# Design review of a minibinder against an HTH arsR-type domain-containing protein

The target was an HTH arsR-type domain-containing protein from Hyphomicrobiales.

Target sequence: MTAHPPLPHPDTERISLSTVLATLGDETRLAIIGELSRCGGLGMTCGQFTDLASKTSITYHVSKLREAGVVNVTPEGTRRRVTLRRDDLDHRFPGFLDSIIASTADLHIDGFEDEPNEPAELSRRNP

Starting binder sequence: HLSFDESVDALEREVRAFLRRIGSAEVTRLLLGLFNNLKADVYAEADPNDPELQQARVDGLRALIRDMMRIFDRRARAQ

Backbone model:
Amino acid sequence: MTAHPPLPHPDTERISLSTVLATLGDETRLAIIGELSRCGGLGMTCGQFTDLASKTSITYHVSKLREAGVVNVTPEGTRRRVTLRRDDLDHRFPGFLDSIIASTADLHIDGFEDEPNEPAELSRRNP
Amino acid sequence: HLSFDESVDALEREVRAFLRRIGSAEVTRLLLGLFNNLKADVYAEADPNDPELQQARVDGLRALIRDMMRIFDRRARAQ
């Protein structure tokens, strides 16, 4: 368990279209959306992101998605769970998330399949 | 510098040129559907009193659509 403060999330009413578009204009962040869409409503746990973080700056990208209102990051025991804010995005922008998911269904984050994780680099940041 | 409408029109031409090159009915349906939905969202939230916000929306739209074109192009080459 890590003793980190709760992460800020924008209220649904404050989710900005321009911020969401700019945030999703990144291939890595689109790949994260693709991964999350395949997990159904349960999302991804911190364990899954720990594996991802050891290969890239996934923690940074998840934090950008959270700040834009695309994902929710919540504590779950000693880990953090990342879920799509589907209901909120459907409310703010009907049809938007479905279009993105339909277009990214086969997108995967490179280098995470079946590889043993290296320890995190010396740079350590928590969301 | 292009205006808001000119920027969206230029992006649409870019998308249609890409789709002609790919020649896939499925990719055409997915990408045009996505582009038209996002274009409608960008125009529906347009604020003529805030041109910097309008430009940010166009820039975001362009970035996202270009990423999608790269993804579809990669998938087409893999076949």

Every structure and outcome described here was a computed view of the interface, not a laboratory measurement.

1. The predicted outcome of L64N for engagement of the target was a loss. In the starting design, which served as the first parent, Leu64 on the binder's third helix lay against target Leu24, Leu30 and Ile100. With asparagine there, the binder could not be placed reliably, probably because a polar amide was a poor partner for that hydrophobic cluster.

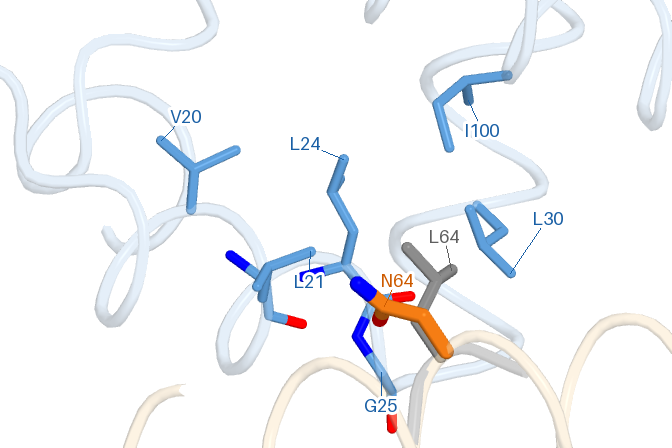
L64N is overlaid on the parent's pose, with the old side chain gray, the new one orange, and target residues including Leu24, Leu30 and Ile100 blue. The close-ups each come from a single predicted structure, whose polar contacts are dashed; the description keeps to bonds found in a majority of the models.

2. With L30F, the binder was expected to hold the target less strongly. The binder's own Leu30, on its second helix, had rested against target Ala102, whereas the mutant had no dependable bound arrangement. The ring kept the position hydrophobic but may have been too bulky to lie against the target's helix.

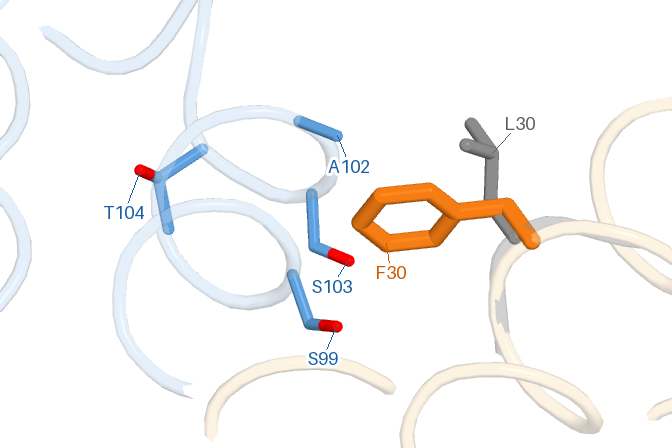
Binder replacement L30F is laid onto the parent's pose beside target Ser99, Ala102 and Ser103.

3. M68K was a likely setback. Met68, on the binder's third helix, had covered target Ser103 and Thr104, and with lysine the model found no convincing complex. Although those target residues are polar, the result suggested that the space between the chains could not accommodate a charge.

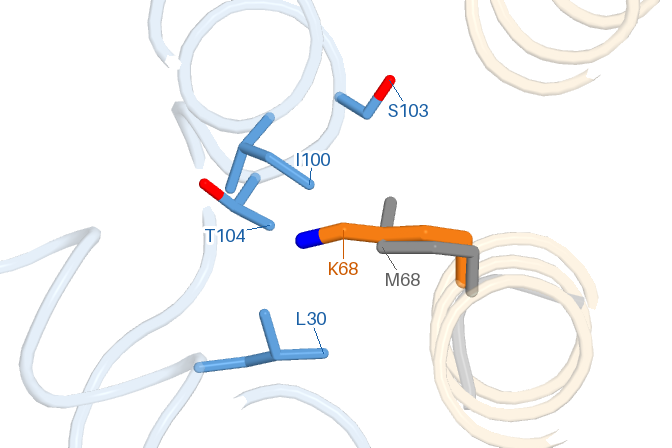
M68K is superimposed on the parent's pose near target Leu30, Ile100, Ser103 and Thr104.

4. The computed result of M68R was also a loss. Methionine's packing against target Ser103 and Thr104 gave way to an uncertain placement of the binder. Arginine offers more hydrogen bonds than lysine, but these apparently did not repay the cost of partly burying its charge, and Met68 stayed.

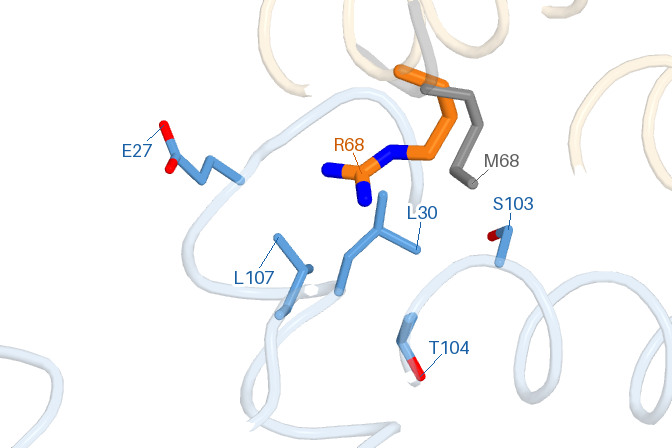
M68R is shown with target Glu27, Leu30, Ser103, Thr104 and Leu107.

5. Edited by R57L, the binder was predicted to bind far more strongly. Arg57, on the third helix, had leaned on target Ser18, while leucine met both Ser18 and Leu17. Covering that hydrophobic side chain with another plausibly outweighed the loss of the contact between binder Asp41 and target Leu17. This mutant became the parent.

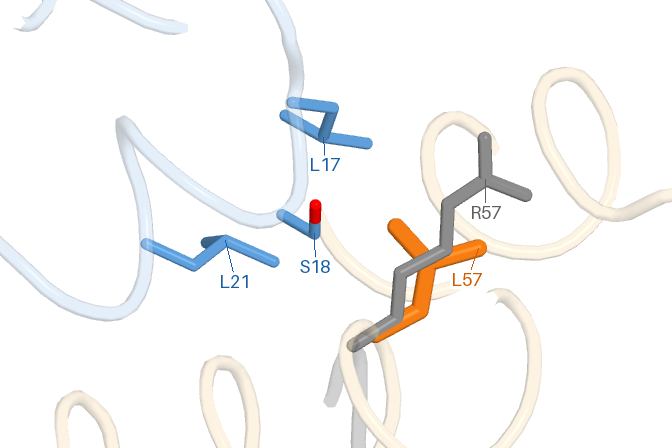
R57L is shown beside target Leu17, Ser18 and Leu21.

6. L57K was likely a severe setback. The parent's Leu57 had packed against target Leu17 and Ser18, but the lysine mutant could not be docked with confidence. Together with the earlier arginine, this suggested that a long, positively charged side chain suited the patch much less well than leucine.

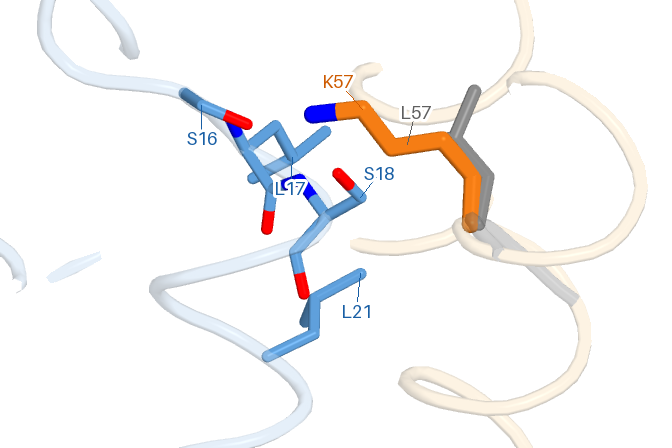
L57K is laid onto the parent's pose near target Leu17, Ser18 and Leu21.

7. The modelled effect of L64R on engagement was a large loss. Binder Leu64 had nestled among target Leu24, Leu30 and Ile100, and arginine left no trustworthy binding geometry. Both a neutral polar residue and a charged one had now fared badly here, pointing to a need for nonpolar packing.

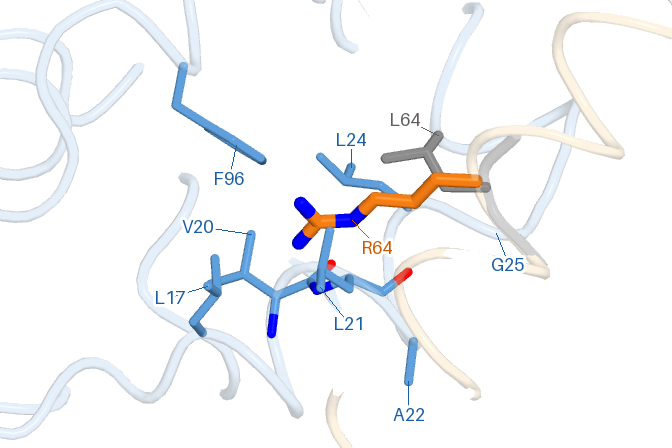
L64R is overlaid on the parent's pose among target Leu17, Leu21, Leu24 and Phe96.

8. Carrying G60W, the binder was expected to bind much less strongly. Gly60, on the third helix, had only grazed target Leu21 and Ala22, and the mutant yielded no reliable complex. The light contact probably did not signal an empty pocket: glycine may have allowed a close approach that tryptophan obstructed.

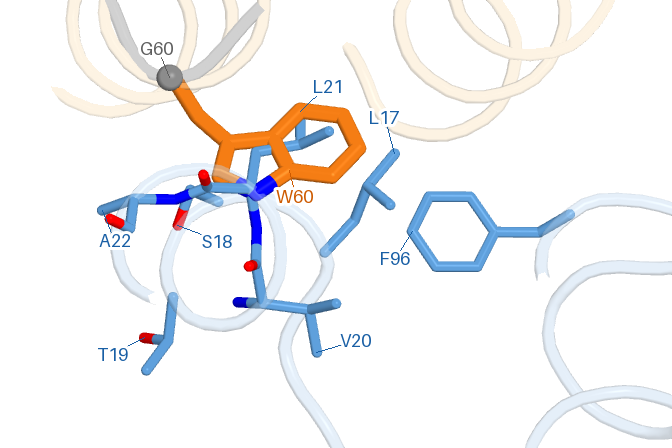
G60W is superimposed on the parent's pose near target Leu17, Leu21, Ala22 and Phe96.

9. L38A was a likely improvement. Leu38, on the binder's second helix, had touched target Leu21 and Phe96, and alanine kept only Phe96. Elsewhere, binder Asp41 gained packing against target Leu17 and Phe93, and binder Leu64 reached Phe96. The smaller side chain may have let its neighbours settle closer to the target. The replacement was carried forward with R57L.

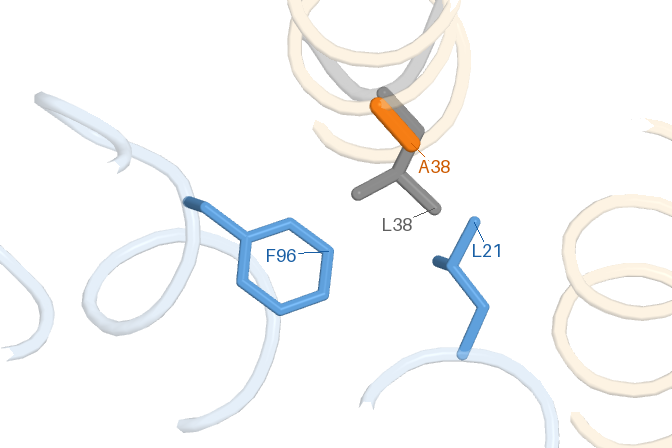
L38A is shown with target Leu21 and Phe96.

10. The predicted outcome of I71S was essentially no change. Ile71, on the third helix, had contacted target Glu27, Leu30 and Leu107, while serine merely brushed Leu107. Binder Leu64 also lost target Leu30, and binder Asp67 lost its hydrogen bond to the backbone of target Asp26. A new bond from binder Arg75 to the backbone of target Ser103 may have compensated, but the contacts did not fully explain the tolerance. The parent was kept.

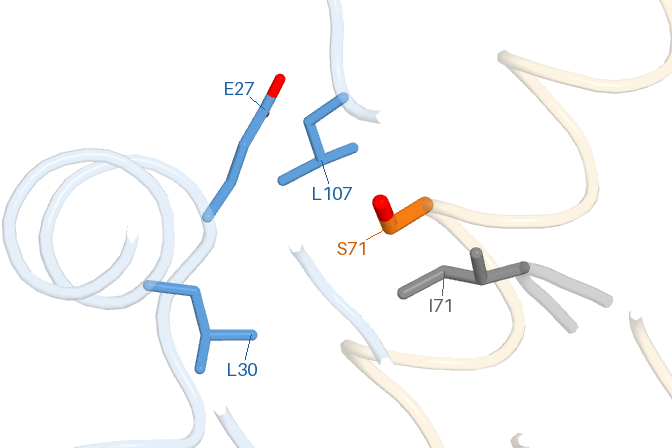
I71S is shown beside target Glu27, Leu30 and Leu107.

11. With N37S, the binder was expected to bind about as strongly as before. Asn37, on the second helix, had hydrogen-bonded to target Ser99 and the backbone of Gly95, whereas serine only skimmed Pro94, Gly95, Phe96 and Ser99. Those bonds may have been worth little more than bonds to water. The replacement was not adopted.

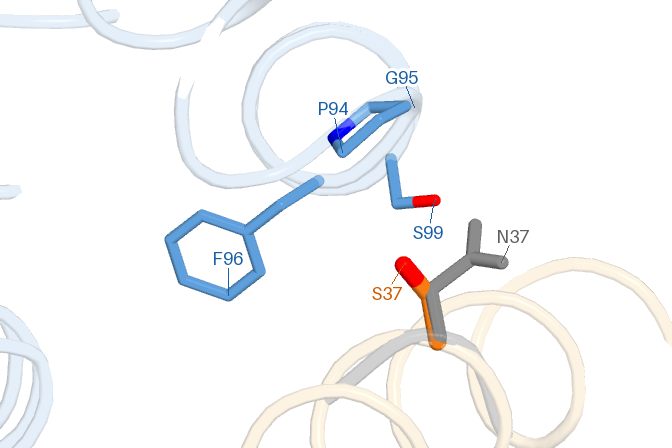
N37S is shown with target Pro94, Gly95, Phe96 and Ser99.

12. M68R, now made in the parent carrying R57L and L38A, was likely a major setback. Binder Met68 had lain against target Leu30 and Ser103, and arginine again left the complex poorly defined. The gains elsewhere had apparently not made a charge acceptable beside this target leucine.

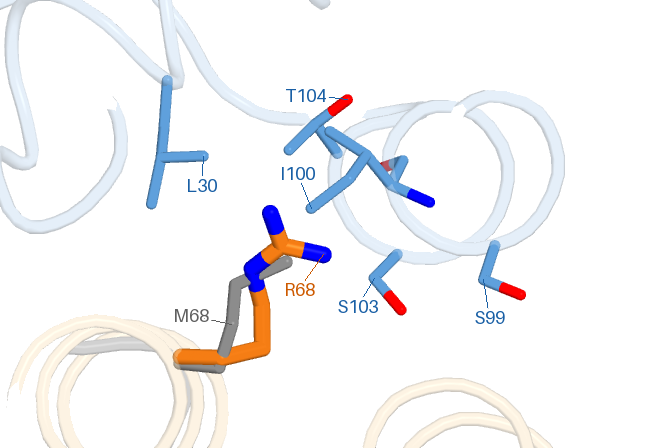
M68R is laid onto the parent's pose near target Leu30, Ile100, Ser103 and Thr104.

13. The computed consequence of L57F for engagement was a large loss. Phenylalanine contacted target Leu17 and Ser18 just as leucine had, and binder Arg70 even gained a salt bridge to target Glu27, so the contacts did not account for the result. The larger, flat ring may have fitted less comfortably, and hydrophobicity alone seemed insufficient at this position.

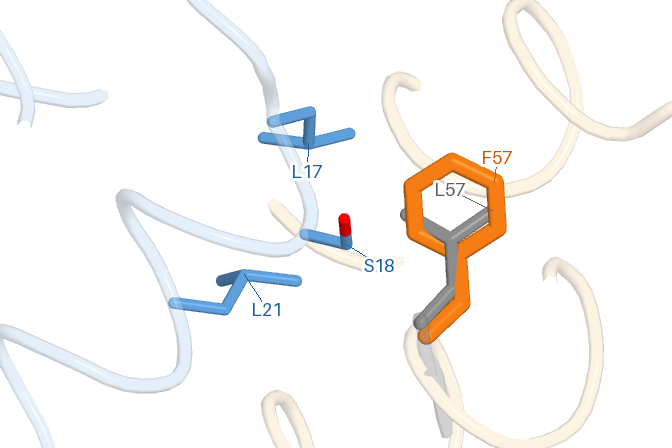
L57F is shown beside target Leu17, Ser18 and Leu21.

14. Edited by D67S, the binder was predicted to bind more strongly. Asp67, on the third helix, had packed against the target loop at Gly25 and Asp26 and hydrogen-bonded to the Asp26 backbone. Serine still lay against Gly25 and bonded to the backbone of both residues, while binder Arg70 formed a salt bridge with target Glu27. Removing a negative charge beside the acidic Asp26 and Glu27 probably eased repulsion. This mutant became the parent.

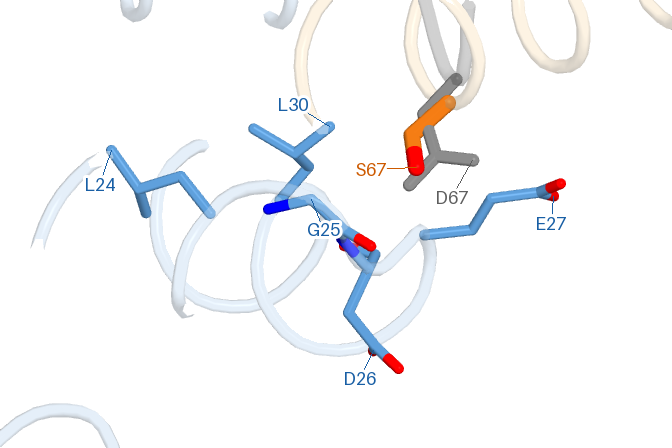
D67S is shown with target Gly25, Asp26 and Glu27, flanked by Leu24 and Leu30.

15. F72R was likely a wash. Phe72, on the binder's third helix, had rested on target Ser103. Arginine instead hydrogen-bonded to that residue's backbone and paired with target Asp106, while binder Met68 lost contact with target Thr104. The polar gains seemed roughly to balance the lost packing, and Phe72 was retained.

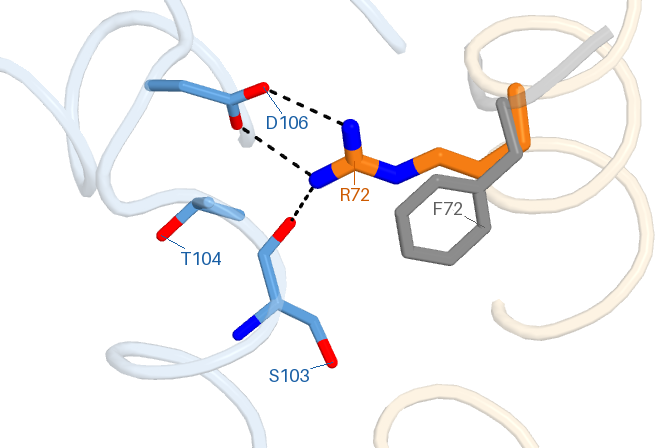
F72R is shown near target Ser103, Thr104 and Asp106, with the parent binder laid onto the mutant's pose.

16. The modelled outcome of E45S was no appreciable change. Glu45, on the second helix, had packed against target Leu17 and formed a salt bridge with Arg92, while serine kept only a glancing contact with Leu17. The bridge apparently contributed little, as is common for ion pairs open to water. The parent stayed as it was.

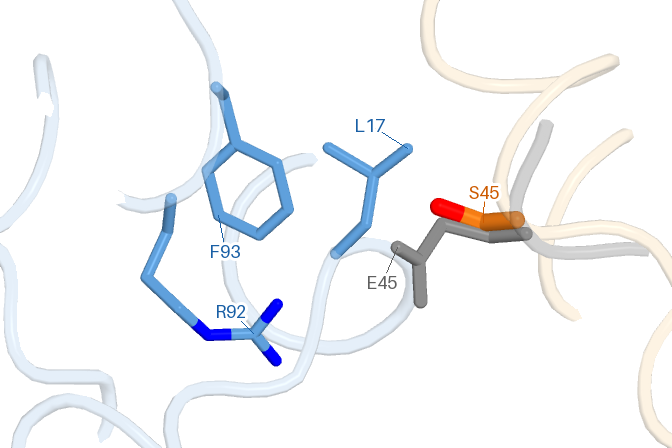
E45S is shown beside target Leu17, Arg92 and Phe93.

17. Given E45H, the binder was expected to hold the target about as well as the parent did. Histidine gave up glutamate's bridge to target Arg92, kept the contact with Leu17 and added Phe93. Three quite different side chains had performed alike, suggesting a permissive position, and Glu45 remained.

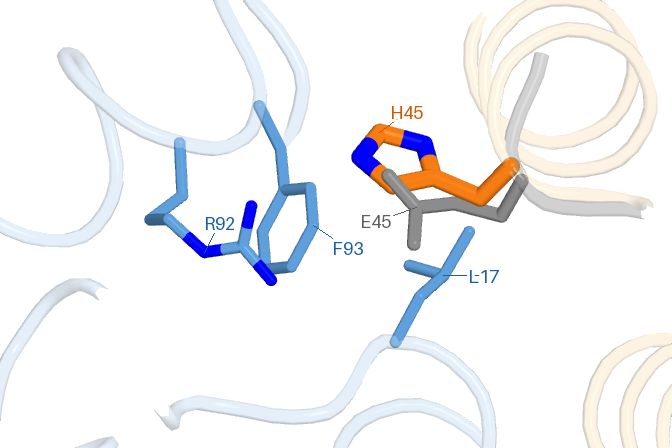
E45H is shown with target Leu17, Arg92 and Phe93.

18. D41L was predicted to be a wash. Asp41, on the second helix, had touched target Leu17 and Phe93, whereas leucine met Phe93 and Phe96. Binder Asn37 also exchanged its hydrogen bond to target Ser99 for bonds to the backbone of Pro94 and Phe96. The replacement seemed to redistribute contacts without a net benefit and was not carried forward.

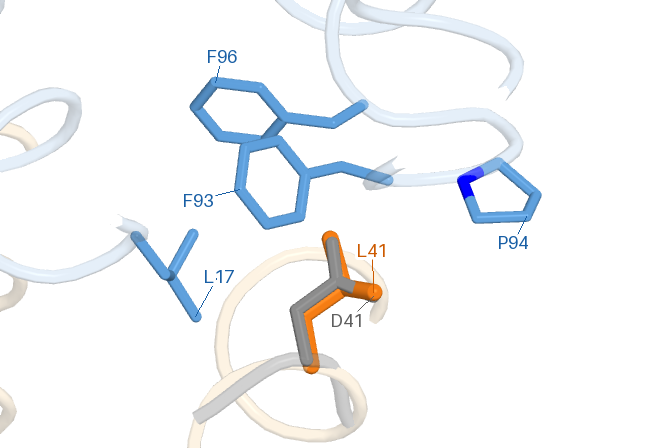
D41L is shown among target Leu17, Phe93, Pro94 and Phe96.

The best design in the series combined L38A, R57L and D67S. It ranked far above the starting design in the predictions, and its interface was modelled with confidence.

Final binder sequence: HLSFDESVDALEREVRAFLRRIGSAEVTRLLLGLFNNAKADVYAEADPNDPELQQALVDGLRALIRSMMRIFDRRARAQ

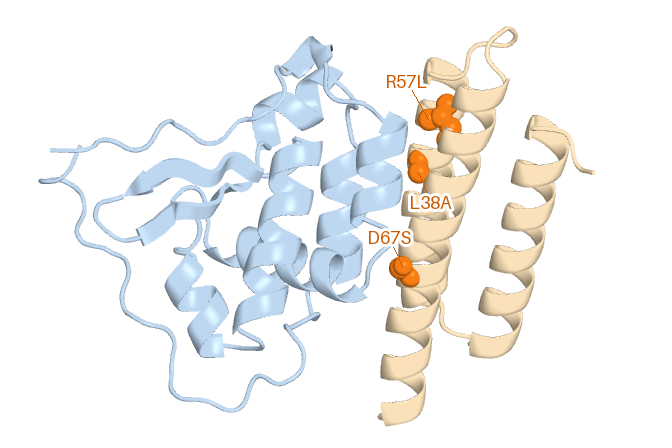
The whole final complex is shown with the target pale blue, the binder pale orange, and the side chains changed by L38A, R57L and D67S as orange spheres.

Against this target, the predictions favored a largely nonpolar face formed by the binder's second and third helices. Binder Leu64 lay against target Leu24, Leu30, Phe96 and Ile100, and binder Met68 against target Leu30, Ser103 and Thr104. Positive charges were disfavored at both positions, as was asparagine at 64. At binder position 57, facing target Leu17 and Ser18, leucine was strongly preferred to arginine, lysine or phenylalanine. Binder Leu34 packed against target Ser99 and Ile100, and binder Arg70 and Arg74 paired with target Glu27, but these were never replaced, so their importance remained untested.

Smaller side chains were favored at several other binder positions: alanine over leucine at 38, glycine over tryptophan at 60, and leucine over phenylalanine at 30. At 67, the preference was for a small, neutral serine able to hydrogen-bond to the target's loop backbone. Binder positions 37, 41, 45, 71 and 72 each tolerated the single replacements tried, without a clear gain. Overall, the predictions favored aliphatic side chains sized to fit, and disfavored aromatic bulk at 30, 57 or 60, positive charge against the target's hydrophobic patch, and an acidic residue facing its Asp26 and Glu27.